Designing a nanobody against ribosomal protein L24

The target is 50S ribosomal protein L24 from an unclassified Gemmatimonadota bacterium, or possibly one domain of it.

Target sequence: MADIGWARSRGNRAEGQGLRRGAWYRVVENPQKDYVVLDVHHVEIRIPKGDVEIRSERPNAWSVVREPHLVCPGCHARTVIPEGRKDAKCHECGRTYAIDWKDSG

The binding site combines a short helical stretch with loops and strands, and is rich in arginine and histidine. The binder is a nanobody, numbered sequentially along its chain.

Starting design: QVQLQESGGGLVQAGGSLRLSCAGSGRFSDVKENAWFRQAPGKEREFVSSIEVGDGYIVYRDSVKGRFTIARDNAANAVYLQMNSLKPEDTAVYYCAARLGGDESYYWGQGTQVTVSS

A model of the two together, with the target as the first chain:
């Protein structure tokens, strides 16, 4: 089944809906209404479209939440990574991803 | 495996308080995130609060900020939700949830009913 898209909280706007800041969640439904439905740890949650940013492609790089914290694009693990690293292996999922130090979640 | 059992629900007047408890067992010491969700009749389950075990980062649903407090007691293998200034809109079954991280699914308790009367 093709992915409809991927969504991330705009800063902390959707944290109160259960989204980890900086984490990307699969879009389950994107109706022509003021909300999207996301898969948040296997819970379907309606989120106002204004509270998230949406991309069509699955993100594959760590993003910065609040230095020195980064969030894994694959499993949402939040961890501390020393500044200046180009990539890092995620302790939780074991996958290695590039780090996008300019992508703030 | 993580097992969770909620307690502390009940009937309370608007403006009152309740403290929910969630007793954890099994791999509770391996949990990375504890959360509370709630579900009112005819509505979808909604996020209430969470706590990251490692760094203690806490999140609240906007409508409960300042009224509800989540806490984790590692020694007691328990999570709590202190609910103050309760409103009729808080009426729901409250569920304790836990995630071991990488598997991304929550383990769930059976729920405890909270009813707030006008």
């Amino acid at each position: 089944m093709a992915d409809i898209g991927w969504a991330r909280s705009r800063g902390n706007r959707a944290e109160g809906q259960g989204l980890r800041r900086g984490a990307w969640y699969r879009v389950v439904e994107n109706p022509q209404k003021d909300y999207v439905v996301l898969d948040v740890h296997h819970v379907e949650i309606r989120i106002p479209k204004g509270d998230v940013e949406i991309r069509s492609e699955r993100p594959n790089a760590w993003s910065v939440v609040r230095e020195p914290h980064l969030v894994c694009p694959g499993c949402h693990a939040r961890t501390v990574i020393p500044e200046g690293r180009k990539d890092a292996k995620c302790h939780e999922c074991g996958r290695t991803y590039a780090i996008d130090w300019k992508d703030s979640g | 495996q993580v097992q969770l059992q909620e307690s502390g629900g009940g009937l309370v007047q608007a403006g009152g308080s309740l403290r929910l408890s969630c007793a954890g067992s099994g791999r509770f010491s391996d949990v990375k995130e504890n959360a509370w969700f709630r579900q009112a009749p005819g509505k979808e389950r909604e996020f209430v609060s969470s706590i990251e075990v490692g760094d203690g980062y806490i999140v609240y649903r906007d409508s409960v900020k300042g009224r509800f407090t989540i806490a984790r007691d590692n020694a007691a293998n328990a999570v709590y939700l202190q609910m103050n200034s309760l409103k009729p809109e808080d009426t729901a079954v409250y569920y304790c949830a836990a995630r071991l991280g990488g598997d991304e699914s929550y383990y769930w308790g059976q729920g405890t009913q909270v009813t707030v009367s006008s």

At the start, binder K32 forms a salt bridge with target E92, and binder E44, E52 and D55 pair with target R46, R20 and R78. The binder's framework residue F47 rests on target G16, Q17 and G18, while its CDR3 loop reaches target H41 and H42. Every structure and outcome here is a computed prediction that no experiment has verified. Each design is made from, and compared with, the best one so far, called the working design.

1. Problem: Would swapping the working design for the E52Q+D55A+G102Q+S105A variant improve our hit against the target?

Solution: No, a large setback is predicted, with no reliable pose. In CDR2, the edits remove the charges that pair with target R20 and R78. In CDR3, they remove the hydroxyl that bonds to target H42 and add bulk to G102, whose backbone bonds to target E92. Losing acids on so basic a surface is a plausible cause, but no edit is tested alone.

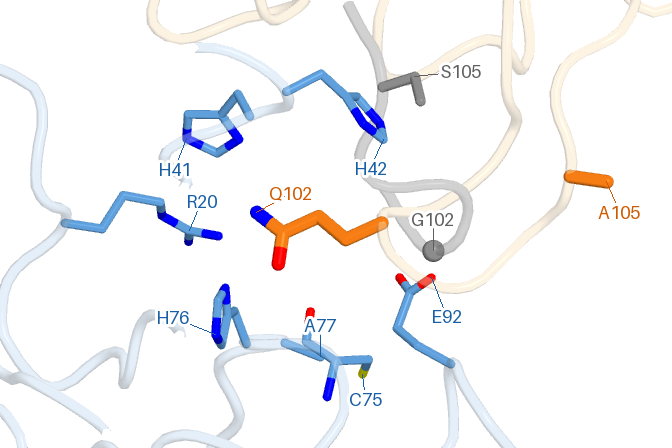
G102Q and S105A near target H41, H42 and E92, with old side chains gray, new ones orange and target residues blue. Each close-up shows one of several predicted models, with close polar atoms joined by dashes; some don't hold up in repeat predictions, and the text doesn't count them.

2. Problem: Would E52N+D55G+G102S+S105A likely compromise the binder's hold on the target?

Solution: Yes, probably severely, and the model again finds no dependable pose. Asparagine and glycine cannot keep the salt bridges to target R20 and R78, and the hydroxyl facing target H42 is gone again. A smaller replacement for G102 does not rescue the combination.

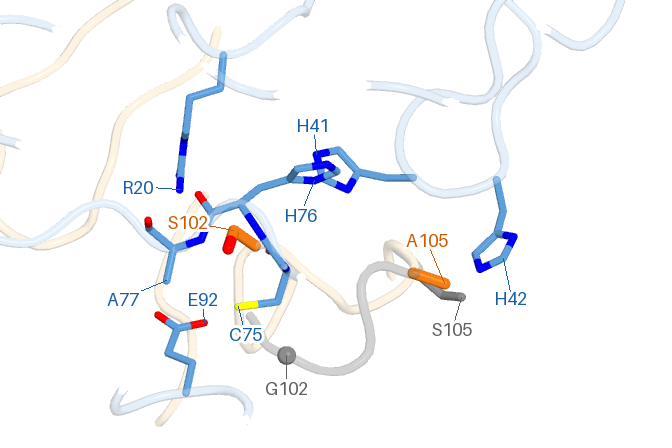
G102S and S105A, laid onto the earlier pose, near target H41, H42 and E92.

3. Problem: Does G54S+V59Y+R99I+E104Q raise, lower or preserve binding?

Solution: It raises predicted binding and becomes the working design. In CDR2, Y59 keeps valine's contact with target E15, and also packs on target R21 and hydrogen bonds to its backbone. S54 just brushes target H69 and R78. In CDR3, I99 still lies against target H41 but no longer holds a positive charge near target R20, and Q104 gains a backbone hydrogen bond to that histidine.

Elsewhere, binder E33 gains a salt bridge with target R20, and binder E52 one with target R78. Binder E44 loses target R46, and binder Y57 leaves target E15. Longer reach and less repulsion may both help, though the four edits share the credit.

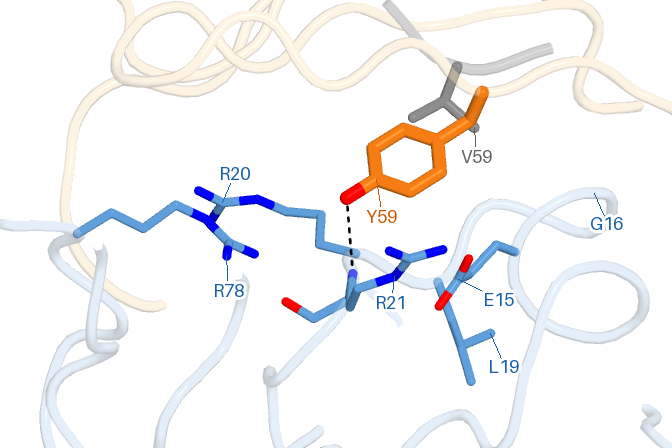
V59Y beside target E15, R20 and R21.

4. Problem: Can you tell me whether Y57R improves or worsens binding?

Solution: It worsens predicted binding sharply, leaving no trustworthy pose. Y57 in CDR2 now packs on target R21 and R66, so arginine here would put a positive charge beside two others. Repulsion is the likely explanation.

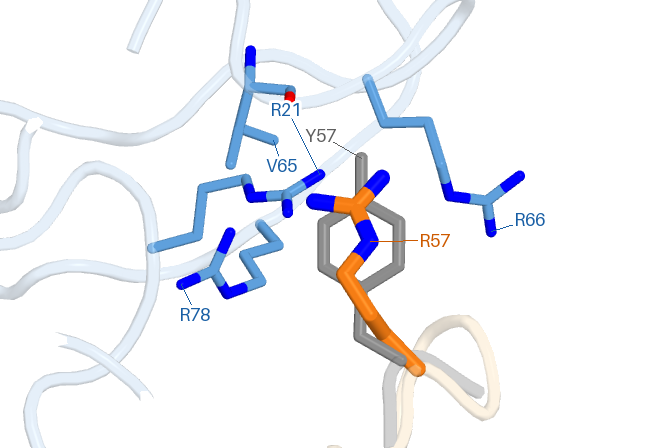
Y57R, laid onto the earlier pose, near target R21 and R66.

5. Problem: What happens to binding in the Y57I+Y59N+G101K+D103G variant?

Solution: It likely falls a long way, and the model cannot place the binder with confidence. The edits remove both CDR2 rings that pack on target R21. In CDR3, D103G gives up a salt bridge with target R58 and a hydrogen bond to target H76, while G101K adds a long, positive side chain where glycine grazes target E92. The loss cannot be pinned on any one edit.

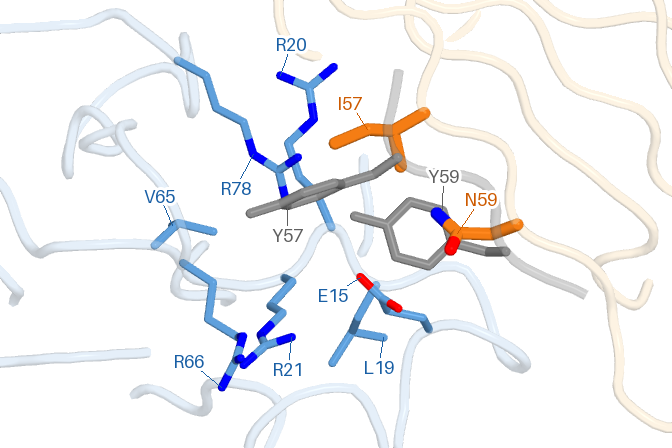
Y57I and Y59N near target E15, R21 and R66.

6. Problem: If S54R went into the binder, would the complex be more or less stable?

Solution: Much less stable, by prediction, with no settled pose. S54 in CDR2 lightly touches target H69 and R78. Arginine probably crowds this spot, repels the target's arginine, or both.

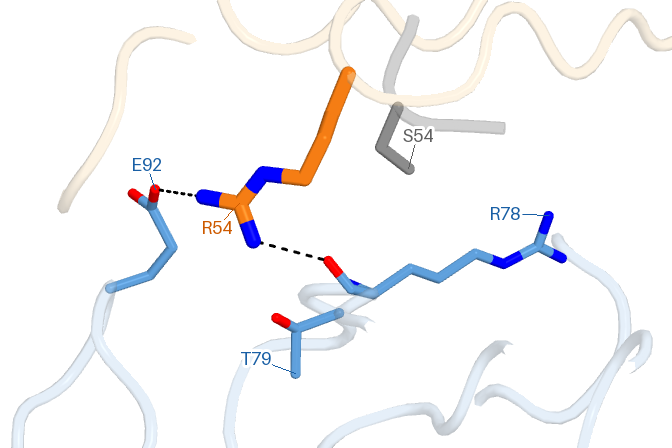
S54R near target R78, T79 and E92.

7. Problem: Would trading the working design for the Y106H variant give us a better hit?

Solution: No, the model predicts a major setback and offers no reliable pose. Y106 in CDR3 packs on target H41. Histidine keeps a ring, but a smaller, more polar one without the hydroxyl, and it apparently cannot fill the same role.

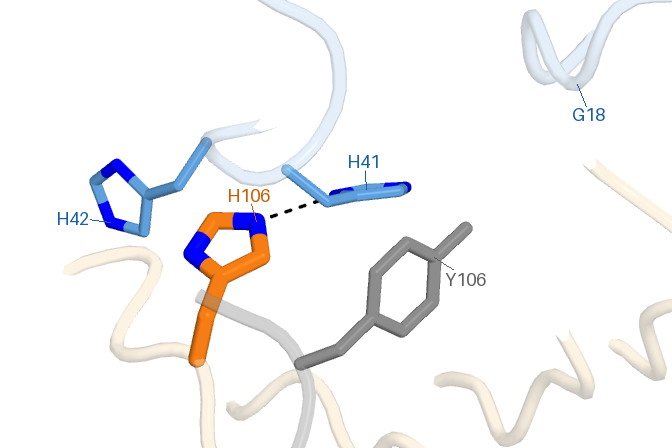
Y106H beside target G18, H41 and H42.

8. Problem: Is Y106F likely to compromise the binder's hold?

Solution: Yes, the predicted hold weakens greatly and the pose becomes uncertain. Phenylalanine keeps the ring that packs on target H41 and lacks only the hydroxyl. That points to the hydroxyl as important, although packing is the only target contact seen for Y106 here and does not explain the loss.

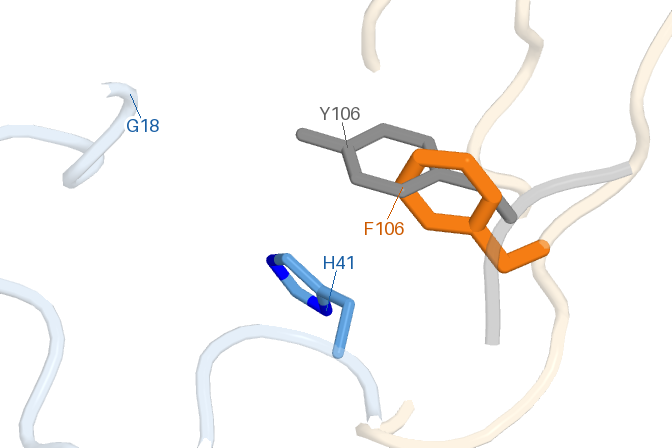
Y106F, laid onto the earlier pose, near target G18 and H41.

9. Problem: Does Y59L raise, lower or preserve binding?

Solution: It lowers predicted binding. Leucine still packs on target E15 but loses both the packing on target R21 and the bond to its backbone, presumably because it is shorter and has no hydroxyl. Binder E52 also loses its salt bridge with target R78. Binder Y57 regains a hydrogen bond to target E15 and binder W108 packs on target V43, but these do not make up the difference.

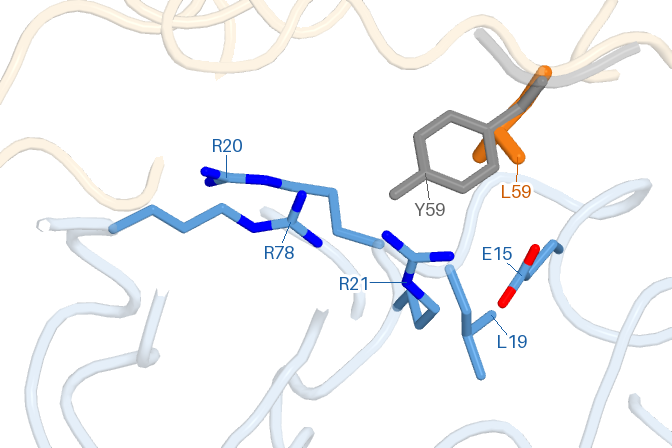
Y59L beside target E15, R20 and R21.

10. Problem: Can you tell me whether Y57I improves or worsens binding?

Solution: It improves predicted binding and is carried into the working design. Isoleucine packs on target R21 and R66 just as tyrosine does, and binder S54 gains a backbone hydrogen bond to target H69. A compact, uncharged side chain may suit the hydrocarbon stems of those arginines and let CDR2 sit closer. The loss in design 5 therefore probably comes from its other edits, or from their combination.

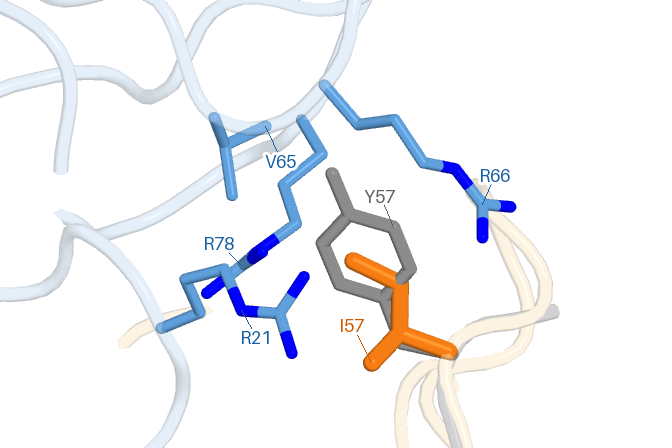
Y57I beside target R21, V65 and R66.

11. Problem: What happens to binding in the E33F variant?

Solution: It likely drops steeply, with no convincing pose. E33 in CDR1 both packs on target R20 and forms a salt bridge with it. A ring might still lie against arginine, but it cannot supply the opposite charge, which seems to matter here.

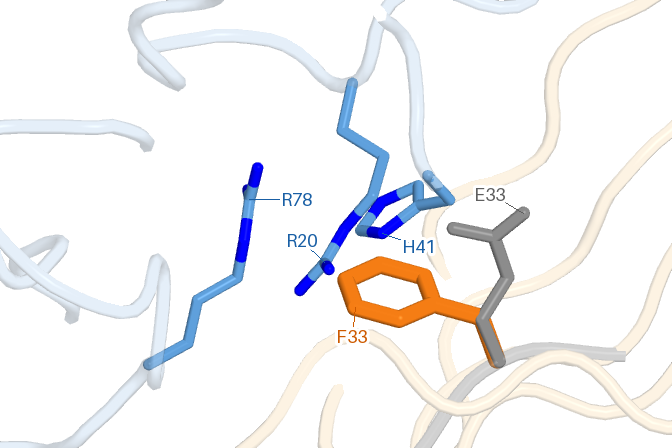
E33F, laid onto the earlier pose, near target R20, H41 and R78.

12. Problem: If Y106F went into the binder now that it carries I57, would the complex be more or less stable?

Solution: Far less stable in the model, which again finds no firm pose. Y106 still packs on target H41. Seeing the same result in two backgrounds strengthens the inference that the ring needs its hydroxyl.

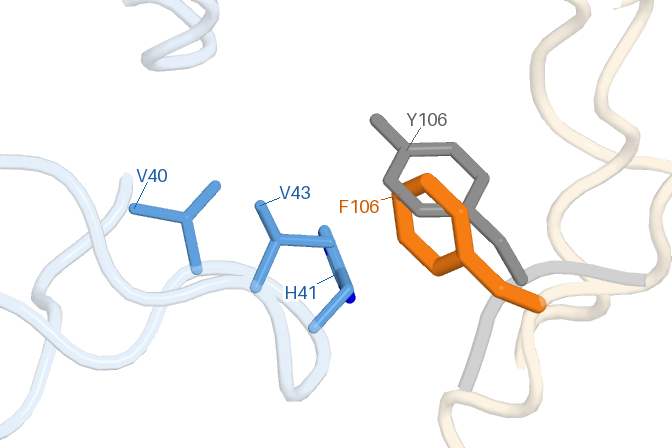
Y106F, laid onto the earlier pose, near target V40, H41 and V43.

13. Problem: Would swapping the working design for the Y59N variant improve our hit?

Solution: No, this is a large predicted setback. Y59 now packs on target E15, R20 and R21 and bonds to the backbone of the last, whereas asparagine keeps only the contact with E15. It can form hydrogen bonds but is probably too short to make this one.

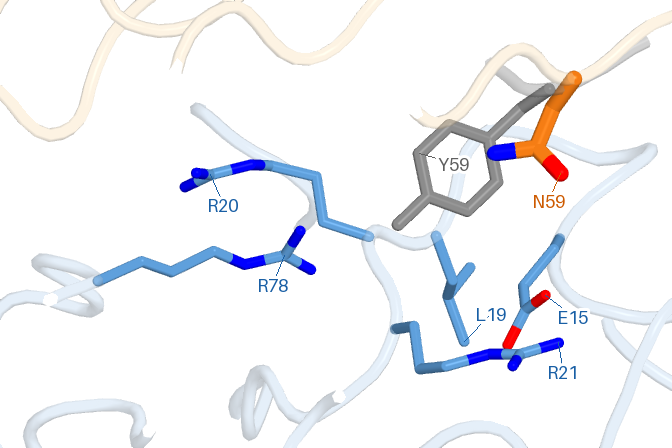
Y59N beside target E15, R20 and R21.

14. Problem: Would K32P likely compromise the binder's hold?

Solution: Yes, probably badly, and no reliable pose emerges. Proline removes the salt bridge from CDR1 to target E92. It also restricts the backbone next to binder E33, so the cause could be charge, loop shape or both.

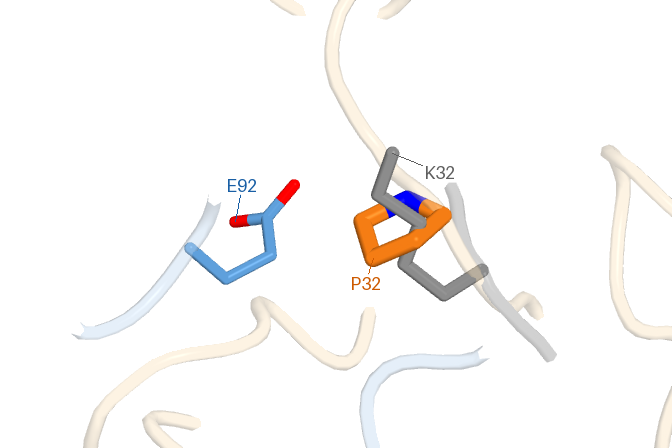
K32P near target E92.

15. Problem: Does G102D raise, lower or preserve binding?

Solution: It lowers predicted binding greatly, and the binder has no clear placement. G102 has no consistent target contact at this stage, so lost contacts do not explain the result. CDR3 may need glycine's small size or flexibility, and aspartate may also be repelled by nearby target E92.

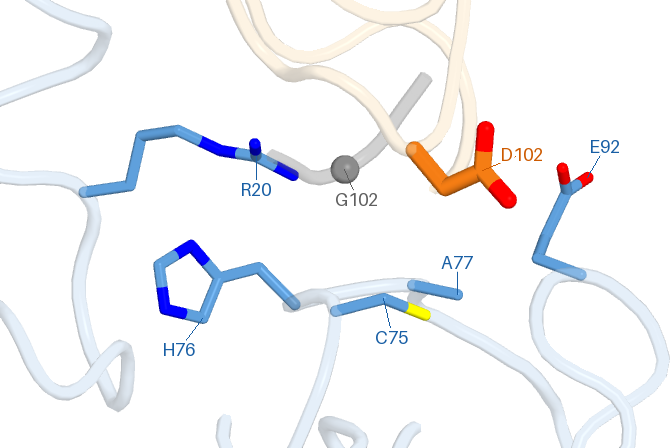
G102D, laid onto the earlier pose, near target R20, H76 and E92.

16. Problem: Can you tell me whether Y59W improves or worsens binding?

Solution: It is predicted to make binding much worse, with no dependable pose. Tryptophan is bulkier and holds its hydrogen bond donor in a different place. It probably cannot reproduce tyrosine's fit against target E15, R20 and R21.

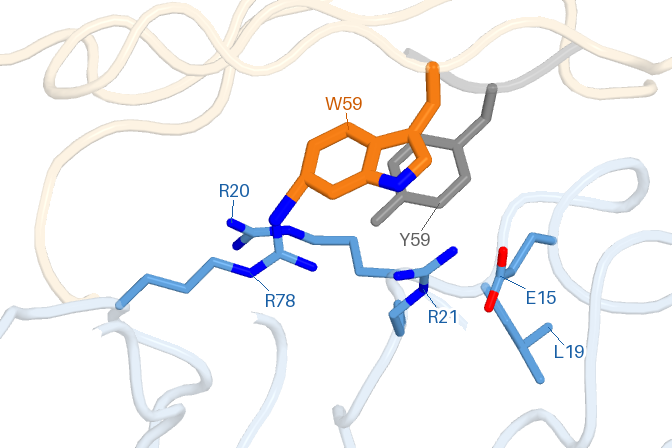
Y59W beside target E15, R20 and R21.

17. Problem: What happens to binding in the Y59F variant?

Solution: It likely goes far down, and the pose is unresolved. Phenylalanine lacks only the hydroxyl, the presumed partner of the target R21 backbone. Together, the replacements suggest that both tyrosine's shape and this bond matter. The contacts do not explain why leucine, tried on an earlier working design, costs less.

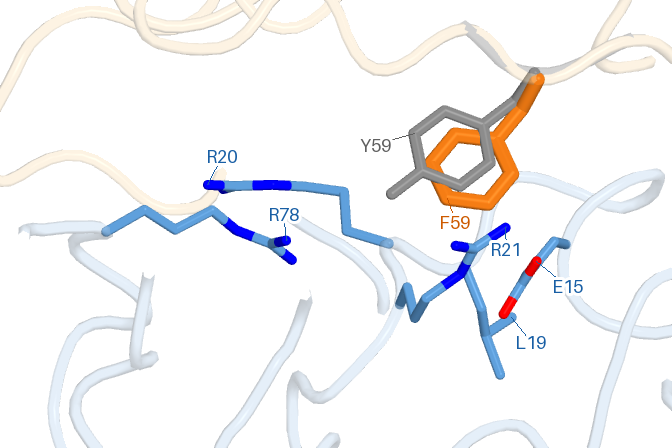
Y59F, laid onto the earlier pose, near target E15, R20 and R21.

18. Problem: If I99S went into the binder, would the complex be more or less stable?

Solution: More stable, by prediction, and S99 joins the working design. Serine only skims target H41, where isoleucine packs, but binder E33 and Y106 both gain hydrogen bonds to that histidine. Binder D103 adds a backbone hydrogen bond to target H42. The smaller residue may make room for these polar contacts, which seem to outweigh losing the bond from binder S105 to target H42 and the salt bridge from binder E52 to target R78.

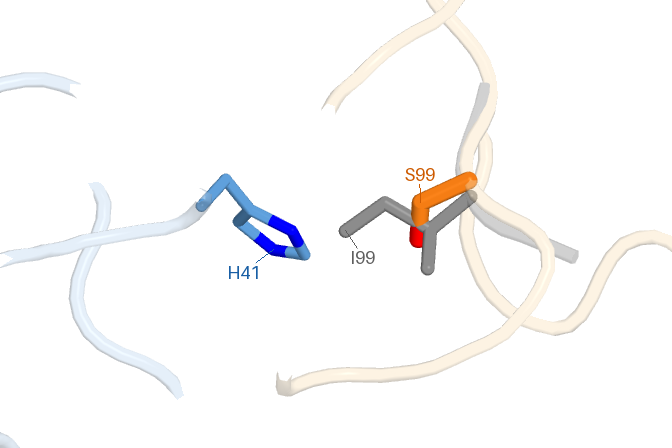
I99S beside target H41.

19. Problem: Would trading the working design for the I57Y variant give us a better hit?

Solution: No, restoring tyrosine is a large predicted setback. It hydrogen bonds to target R21 but gives up isoleucine's packing on target R21 and R66. Binder S54 loses its packing on target R78, and the backbone bonds from binder S54 and D55 to target H69 and R66 disappear. Binder E52 and D55 gain salt bridges with target R78 and R66, and E52 packs on target R20, without compensating. As in design 10, the smaller side chain appears to seat CDR2 better.

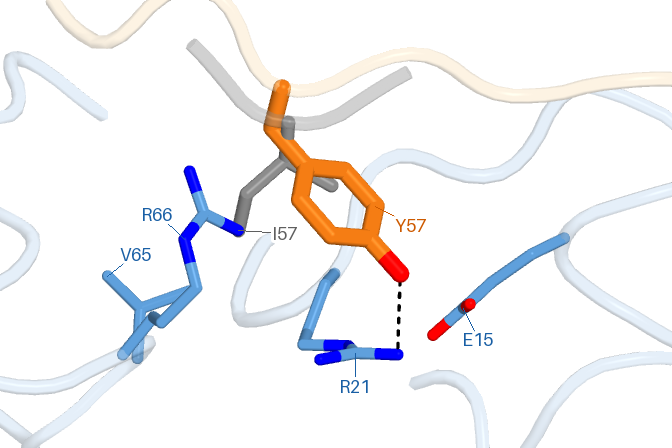
I57Y beside target E15, R21 and R66.

The best design overall is design 18, which differs from the start by G54S+Y57I+V59Y+R99S+E104Q. It is predicted to bind far better than the starting design, with moderate confidence in the modelled interface.

Final design: QVQLQESGGGLVQAGGSLRLSCAGSGRFSDVKENAWFRQAPGKEREFVSSIEVSDGIIYYRDSVKGRFTIARDNAANAVYLQMNSLKPEDTAVYYCAASLGGDQSYYWGQGTQVTVSS

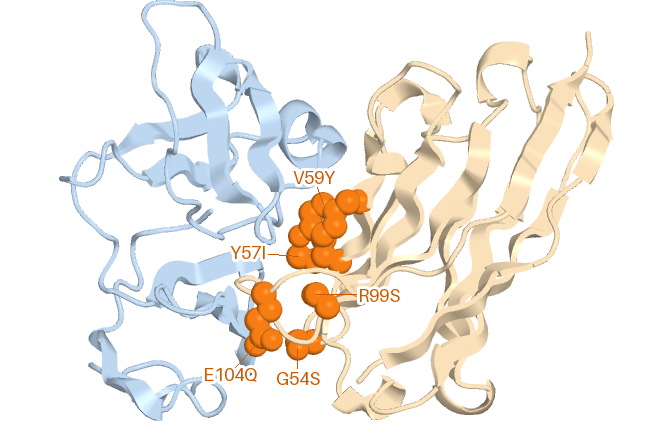
The whole final complex, with the target pale blue, the binder pale orange and the side chains that differ from the start as orange spheres.

The predictions favor a binder that meets this target's arginines with acids and close, uncharged packing. Binder E33 and E52 pair with target R20, D55 pairs with target R78, and K32 supplies the positive partner for target E92. Of the acids, only E33 is tested alone. In CDR2, the model prefers compact, hydrophobic isoleucine at 57 against target R21 and R66, and tyrosine at 59 to span target E15, R20 and R21 and bond to the backbone there. A small serine at 54 sits by target H69 and R78. Framework F47 covers target G16 to G18, though it is never varied.

Around target H41 and H42, the predictions favor room for hydrogen bonds: serine at binder position 99, tyrosine with its hydroxyl at 106, and backbone contacts from D103 and Q104. Glycine is favored at 102, where the final design's backbone bonds to target H76. The model argues against arginine at 54 or 57, a return to tyrosine at 57, proline at 32, aspartate at 102, removing the acids that face the target's arginines, and replacing Y59 or Y106, even with phenylalanine.